Mutations in a minibinder against prolyl 4-hydroxylase subunit alpha-1

The binder covers a largely hydrophobic surface of prolyl 4-hydroxylase subunit alpha-1, made of several strands and their flanking loops. Two helices of the 92-residue binder lie against this surface, and one of its strands pairs with a target strand. Structures and binding outcomes alike are in silico predictions, not measurements.

Target sequence: MQVANYGVGGQYEPHFDFARKDEPDAFKELGTGNRIATWLFYMSDVLAGGATVFPEVGASVWPKKGTAVFWYNLFASGEGDYSTRHAACPVLVGNKWVSNKWLHERGQEFRRPCTLSELE

Starting binder: RRHLRARITYSDEKNEYSHRKILFDDDDDDEEILDDLFRILKESGALKALFDLLRERGLIDDDDDDDEDEFDLRKFNIIFIFSEDGVEIIVG

Structure prediction before any mutation:
């Protein structure tokens, strides 16, 4: 689980949580797995600013302690869901504490296919 | 307006407990975490609300062969927002 703290002016530019195929290690995802889903947890209230926004779907989630956000980063096909692009807006007043839990493709990994490099 | 939204208010304390367990569960067993998610969605009524939302908009058929236990949420872009007041569902 990853923890982040944002003071006034803290932000995070728009991004995806999944790894794209054009990254150098994309074909090596079998070891750790791509991030198939994300839990985001707000651990503090923020008086102004600091929302997590998903511009593609027009969603904004404002920091309130105890709020959790869940989304899948990948479609069932394994293709990245570009609608999950998200950003952290600047904190205007207060102090933002947030944590993330990334779920990996443990259930999507091959289970030692009987045909490739294993006879297990 | 471009996106589907629904809200469900928690109906009992058990659903809040399941929500808090997810918030504080730091085990790295991802399969167990996903099982807990589905349980919370079912117990809170969020899964039913999601199906009703999708069906109303013609995104799934009236055919209910898609059992709640077997439904693949990754067919759609869905954001779940869990708070003390309930669950908000946004379909992209």

Each variant is compared with the reference, the best design up to that point, which is initially the starting binder. All mutations are in the binder.

In p.Arg5Lys/p.Ile22Ser/p.Arg74Pro, the original Arg5 bonds to the backbone of target Gly58, and Ile22 rests on target Trp39 and Phe41. Arg74, in a loop, contacts target Tyr72, Phe75 and Ala76, with a backbone hydrogen bond to Ala76. The variant shows a large loss in predicted affinity. Lys5 keeps its bond, but Ser22 and Pro74 make no stable contact and the binder shifts. Proline lacks an amide hydrogen and constrains the backbone, which may disrupt the loop's grip.

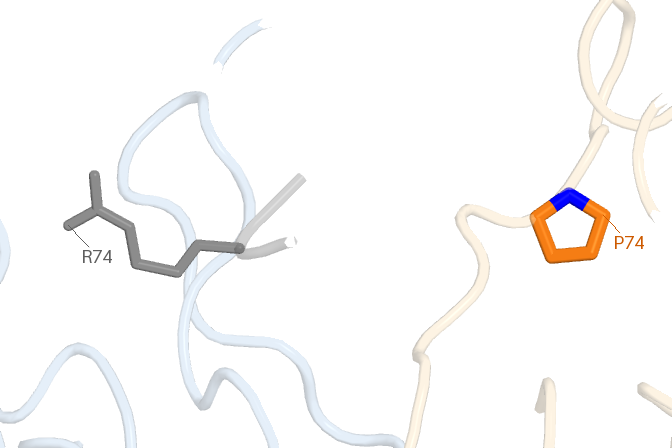
Close-up of p.Arg74Pro with the old binder laid onto the new pose, old side chain gray and new orange; target residues, blue in these close-ups, are too distant to be drawn. Each close-up shows one of several predicted models, with close polar atoms joined by dashes; the text follows the consensus of the predictions, so the two can differ.

Variant p.His3Trp/p.Leu23Val/p.Phe38Leu/p.Ile81Leu replaces His3, which touches target Val57 and bonds to its backbone, and Ile81, which meets target Val61. Leu23 has no stable contact, and Phe38 grazes target Tyr72. The modelled outcome for engagement is essentially no change. Trp3 reaches target Glu56, Val57 and Ser83, and Leu81 adds target Val69, so extra contact need not bring a gain.

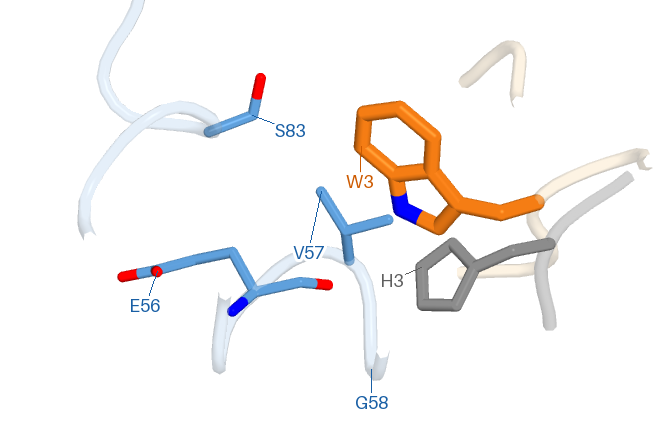
p.His3Trp with target Glu56, Val57, Gly58 and Ser83.

In p.Asp27Lys/p.Asp29Pro/p.Asp30Phe/p.Phe82Asp, Asp27 starts without a stable partner, and Asp29 forms a salt bridge with target Arg106. Asp30 contacts target Leu103 and the His104 backbone, while Phe82 lies on target Trp39 and pairs with the Ala68 backbone. This variant is predicted to engage far less strongly than the reference. The model cannot place it reliably. A carboxylate in the nonpolar site of binder Phe82 is one plausible cause.

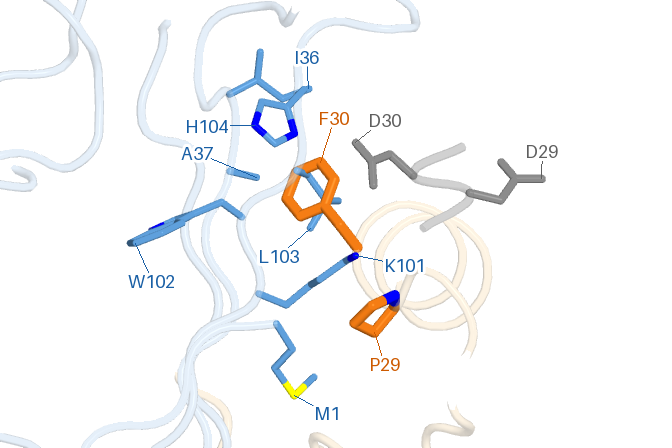
p.Asp30Phe and p.Asp29Pro, laid onto the earlier pose, with target residues including Lys101, Leu103 and His104.

Variant p.Ile22Ala/p.Asp30Thr/p.Ile81Leu/p.Phe82Lys alters the side chains facing target Trp39 and Phe41 (Ile22), Leu103 (Asp30), Val61 (Ile81), and Trp39 and Ala68 (Phe82). With these mutations, the computed interaction is severely undermined. No dependable binding mode emerges. Leu81 was tolerated earlier, so suspicion falls more on the charge at binder position 82 or the loss of Asp30.

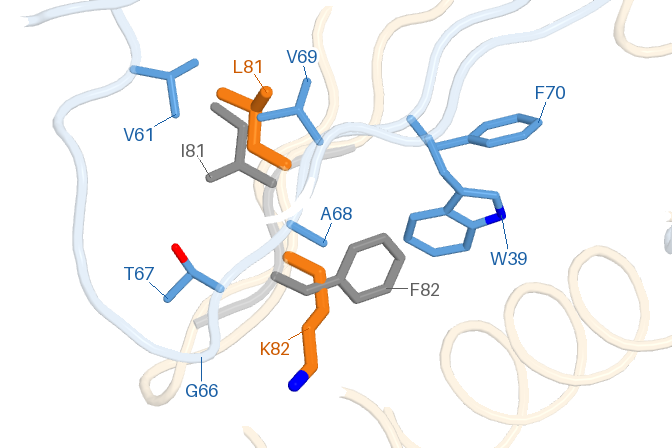
p.Phe82Lys and p.Ile81Leu with target residues including Trp39, Val61 and Ala68.

In p.His19Leu/p.Arg74Ala/p.Asn77Glu/p.Ile79Asp, His19 originally bonds to the target Gly66 backbone and Arg74 holds the loop around target Ala76. Asn77 contacts target Asp81 and Ser83, and Ile79 meets target Phe54. The mutations are expected to make the binder far less potent. Its placement is again uncertain. Glu77 may repel target Asp81, Asp79 would put charge against an aromatic ring, and Ala74 offers little surface.

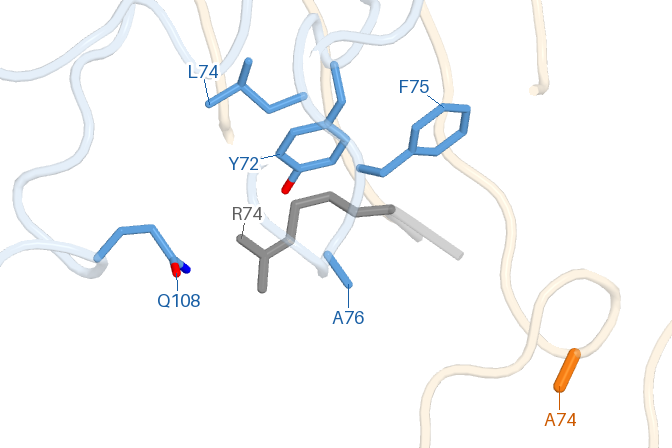
p.Arg74Ala, laid onto the earlier pose, with target residues including Tyr72, Phe75 and Ala76.

Variant p.Leu23Phe/p.Arg74Leu/p.Ile79Leu changes the unengaged Leu23, the Arg74 spanning target Tyr72, Phe75 and Ala76, and the Ile79 on target Phe54. Prediction places it below the reference. Phe23 gains target Met1 and Phe41, and Leu79 adds target Val69 and Trp71. Leu74 keeps the backbone bond but misses target Phe75, and binder Leu73 leaves target Tyr72. The looser loop may outweigh the added contacts.

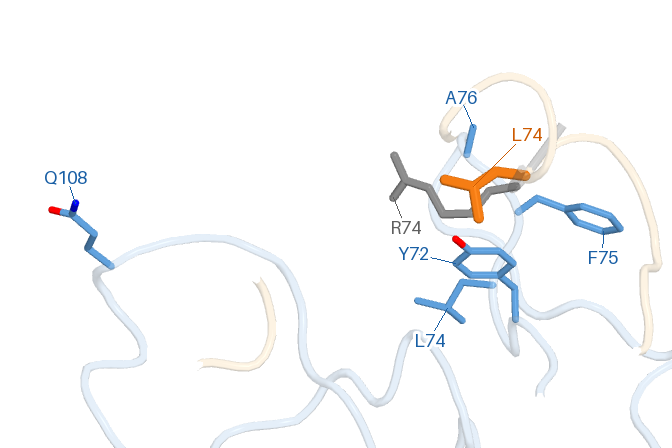
p.Arg74Leu with target residues including Tyr72, Phe75 and Ala76.

In p.Ile22Thr/p.Asp28Val/p.Asp29Glu, the outgoing Ile22 touches target Trp39 and Phe41, Asp28 brushes target Lys101, and Asp29 pairs with target Arg106. Predicted affinity is about unchanged. Glu29 preserves the salt bridge, while Thr22 and Val28 have no lasting contact. Binder Ile22 thus seems dispensable, and is unlikely to explain the earlier losses alone.

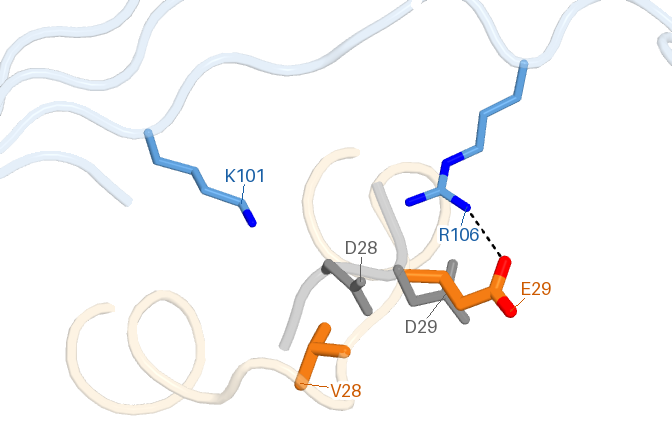
p.Asp29Glu and p.Asp28Val with target Lys101 and Arg106.

Variant p.Arg74Leu/p.Asn77His/p.Ile90Ala replaces Arg74 at the target's Ala76 loop, Asn77 beside target Asp81 and Ser83, and Ile90, which skims target Ala59. The computed outcome for engagement is a large loss. His77 bonds to target Asp81 and Ser83 and touches Phe75, and Ala90 remains marginal. Leu74 now lacks both target Phe75 and the backbone bond to Ala76, which may explain a steeper drop than with the previous Leu74 variant.

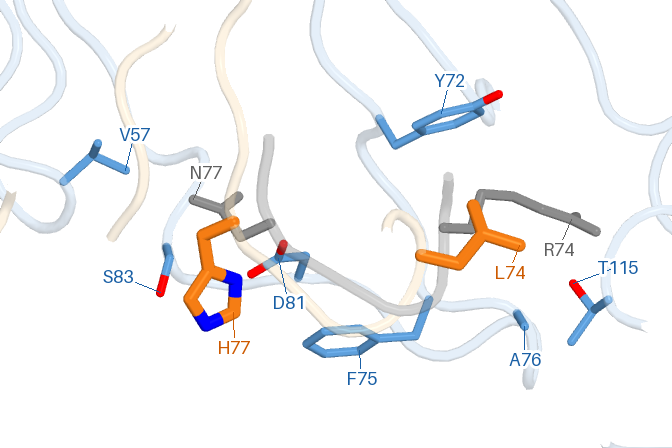
p.Arg74Leu and p.Asn77His with target residues including Tyr72, Ala76, Asp81 and Ser83.

In p.Ile33Val/p.Arg74Pro/p.Glu88Gln, Ile33 initially lies against target Lys101 and Leu103, Arg74 against target Tyr72, Phe75 and Ala76, and Glu88 has no stable partner. The modelled variant engages far more weakly than the reference. Val33 meets target Trp39 instead, and Pro74 is again detached. This recurrence with different accompanying mutations points toward the proline.

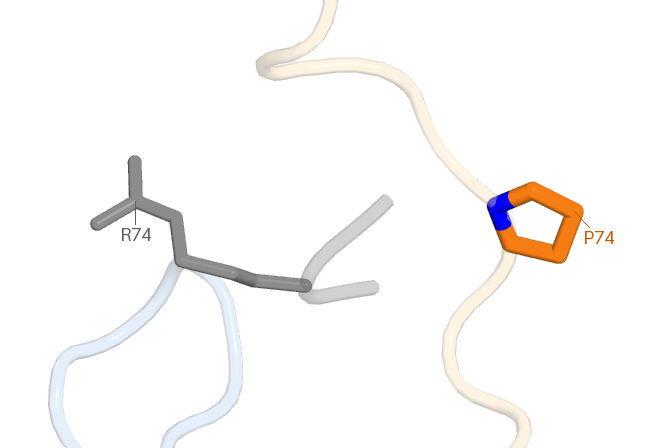
p.Arg74Pro with the old binder laid onto the new pose and no target residue near enough to draw.

Variant p.Asn15Asp/p.Asn77Pro/p.Ile78Val removes Asn77's hydrogen bond to target Asp81. Asn15 is unengaged, and Ile78 only grazes target Phe70, Trp71 and Tyr72. The predicted interaction is essentially undisturbed. Pro77 settles on target Phe75 and Val78 stays peripheral, though binder Phe80 loses its packing against target Phe70. The polar bond at binder position 77 appears replaceable.

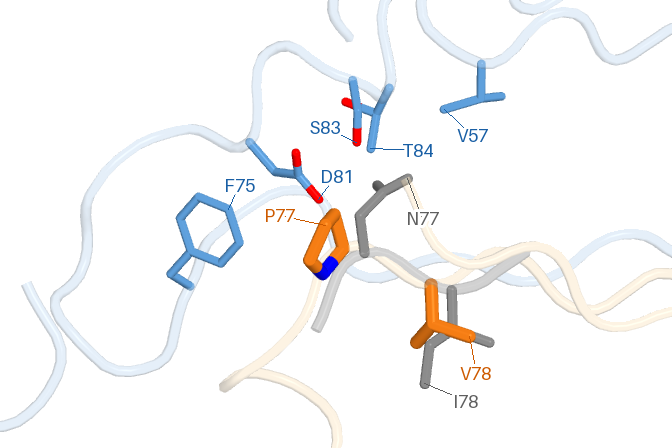
p.Asn77Pro and p.Ile78Val with target residues including Phe75, Asp81 and Ser83.

In p.His3Pro/p.His19Arg/p.Arg20Leu/p.Asp29Asn, the two histidines originally bond to the target backbone at Val57 and Gly66, Arg20 is unengaged, and Asp29 pairs with target Arg106. The mutations are expected to make the binder more potent, and this variant becomes the reference. Pro3 still touches target Val57, Leu20 brushes target Trp39, and Arg19 and Asn29 have no stable partners. Binder Tyr17 takes over the Gly66 bond, and binder Phe24 gains target Ser99. The first helix may be better seated, although no single mutation can be credited.

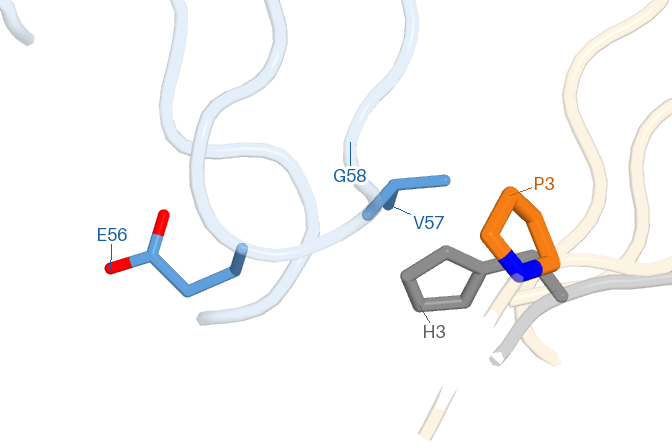
p.His3Pro with target Glu56, Val57 and Gly58.

Variant p.Phe24Lys/p.Leu37Ile/p.Ile79Phe replaces Phe24, which now touches target Met1, Trp39, Phe41, Ser99 and Asn100. Leu37 meets target Trp39 and Phe70, and Ile79 meets target Phe54 and Val57. Prediction places the variant about level with the reference. Lys24 disengages, Ile37 keeps its partners, and Phe79 adds target Trp71 and Thr84. The larger Phe79, with binder Ile22 now on target Trp39 and Lys101, may compensate for the missing ring.

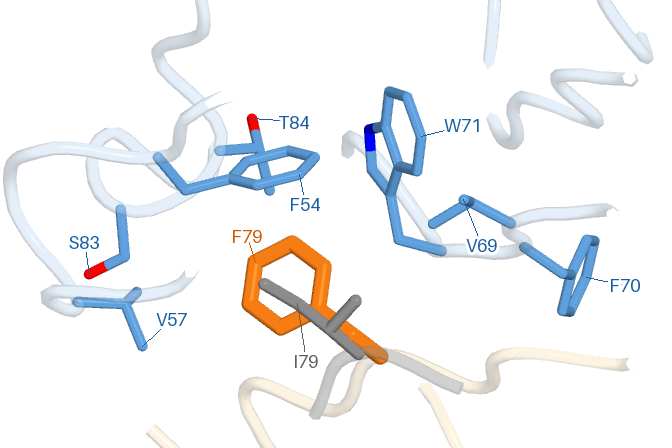
p.Ile79Phe with target residues including Phe54, Val57, Trp71 and Thr84.

In p.Phe24Leu/p.Leu34Gln/p.Leu37Val/p.Asn77Ile, the original Phe24 covers the patch around target Trp39, and Asn77 bonds to target Asp81. Leu34 and Leu37 both touch target Phe70, with Leu34 also on Tyr72 and Leu103. The variant shows a loss in predicted affinity. The binder shifts, Leu24 keeps only target Trp39 and Phe41, and Ile77 only target Ser83. Gln34 bonds to target Gln108, but both it and Val37 leave target Phe70. Thinner hydrophobic cover from the second helix is a likely cause.

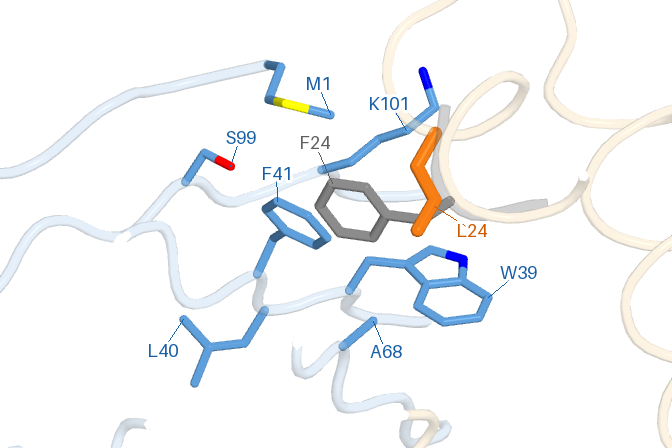
p.Phe24Leu with target residues including Met1, Trp39, Phe41 and Ser99.

Variant p.Asp30Ala/p.Arg74Trp/p.Phe80Met/p.Phe82Leu alters Asp30, bonded to the target His104 backbone, and Arg74, bonded to that of Ala76. Phe80 and Phe82 pair with target Phe70 and Ala68. The modelled outcome for engagement is a large loss. Strand pairing survives, but the binder shifts, Ala30 loses its hydrogen bond, and Leu82 no longer packs against target Ala68. Trp74 keeps the arginine's packing partners yet bonds to the backbone of target Leu74 instead of Ala76, suggesting that bulk cannot substitute for loop geometry.

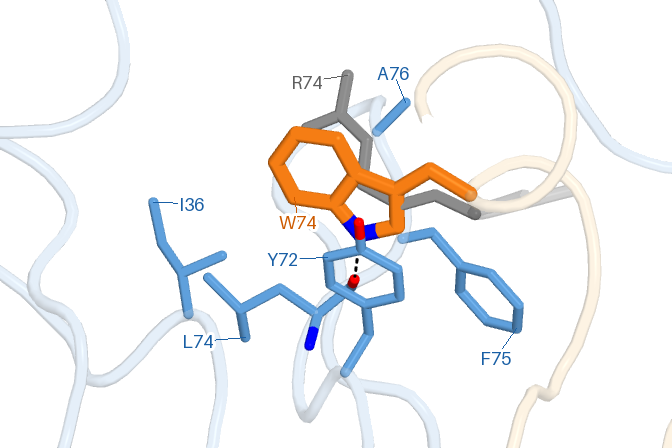
p.Arg74Trp with target Ile36, Tyr72, Leu74, Phe75 and Ala76.

In p.Leu20Ser/p.Leu73Phe/p.Arg74Leu, Leu20 starts at the edge of target Trp39, and Leu73 and Arg74 share target Tyr72. This variant is predicted to engage less strongly than the reference. Phe73 retains target Tyr72, while Leu74 keeps the backbone bond and adds target Ile36 but misses Phe75. Ser20 disengages, and binder Tyr17 and Phe24 lose contacts, so both the loop and the first helix may contribute.

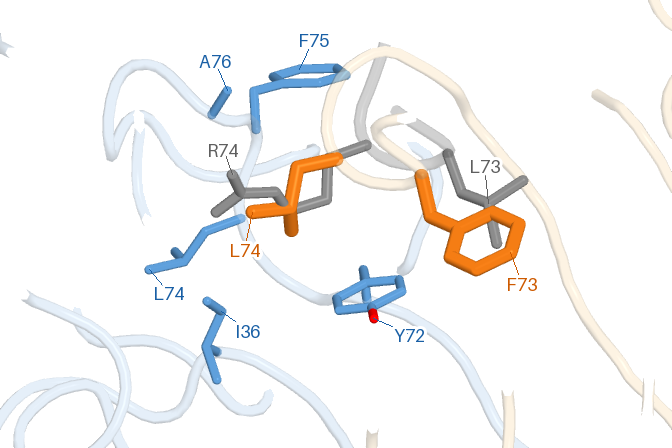
p.Arg74Leu and p.Leu73Phe with target residues including Ile36, Tyr72, Phe75 and Ala76.

Variant p.Tyr17His/p.Asn77Phe/p.Phe82Arg replaces Tyr17 and Asn77, bonded to target Gly66 and Asp81 respectively, and Phe82, which lies on target Trp39 and Ala68. With these mutations, the computed interaction is undermined. The binder shifts, His17 disengages, and Phe77 spreads across target Phe54, Val57, Ser83 and Thr84. Arg82 keeps only the backbone pairing, consistent with a site that prefers an aromatic ring.

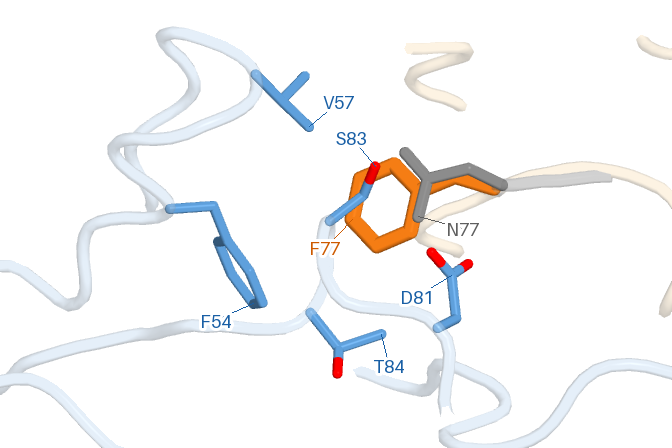
p.Asn77Phe with target Phe54, Val57, Asp81, Ser83 and Thr84.

In p.Ser18Asp/p.Glu31Met/p.Ile81Val, the original Ser18 has no stable contact, Glu31 skims target Arg106, and Ile81 meets target Val61. The mutations are expected to make the binder more potent, and they are carried forward. Met31 lies against target Glu105, Val81 retains target Val61, and Asp18 stays unengaged. Binder Leu23 gains target Trp39, Phe82 gains target Phe70, and Asn77 bonds to target Ser83. Closer overall packing may account for the gain, which cannot be assigned to one mutation.

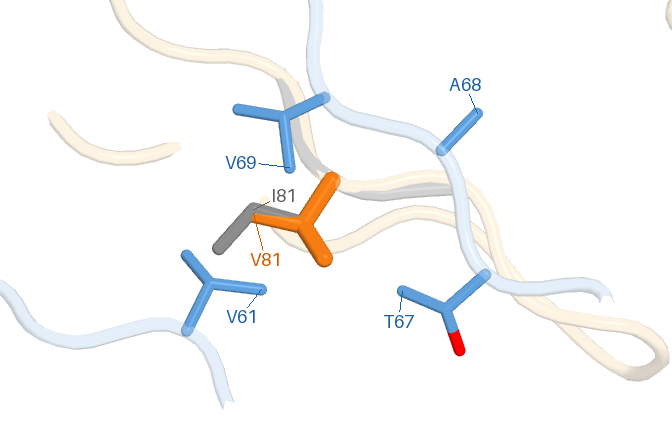
p.Ile81Val with target Val61, Thr67, Ala68 and Val69.

This variant is the best overall, with a confidently modelled interface and far better predicted binding than the start. It carries p.His3Pro/p.Ser18Asp/p.His19Arg/p.Arg20Leu/p.Asp29Asn/p.Glu31Met/p.Ile81Val.

Final binder: RRPLRARITYSDEKNEYDRLKILFDDDDNDMEILDDLFRILKESGALKALFDLLRERGLIDDDDDDDEDEFDLRKFNIIFVFSEDGVEIIVG

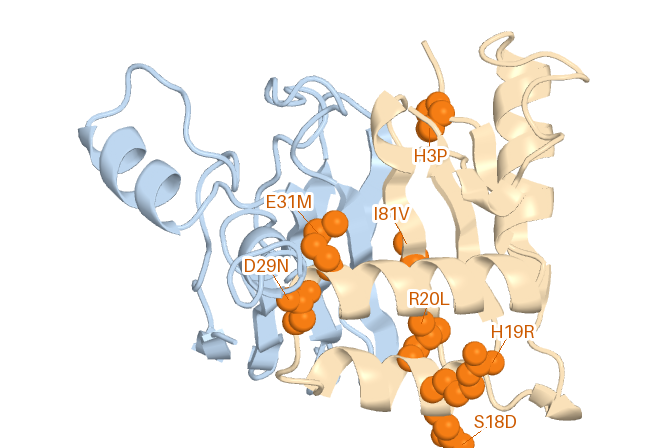
The final complex, target pale blue and binder pale orange, with side chains that differ from the start as orange spheres.

The predictions favor a binder that pairs its strand with target Ala68 and Phe70 and covers target Trp39, Phe70 and Tyr72 with nonpolar side chains. On the binder, that means phenylalanine at 80 and 82, leucine at 34, leucine or isoleucine at 37, and hydrophobic residues at 79 and 81. Leu20, Leu23 and Phe24 extend the cover over target Trp39, although Phe24 is replaceable in at least one combination. At the edges, the predictions favor binder Arg74 against target Tyr72, Phe75 and Ala76, Asp30 at the target His104 backbone, and Tyr17 at that of Gly66. Every variant lacking Arg74, Phe82 or Asp30 fares worse, though none changes them singly and Asp30 is only replaced alongside Phe82. Binder positions 3, 22, 29 and 77 allow more variety. The changes to avoid are proline at binder position 74, charge at 79 or 82, and smaller or polar residues where the second helix meets target Phe70.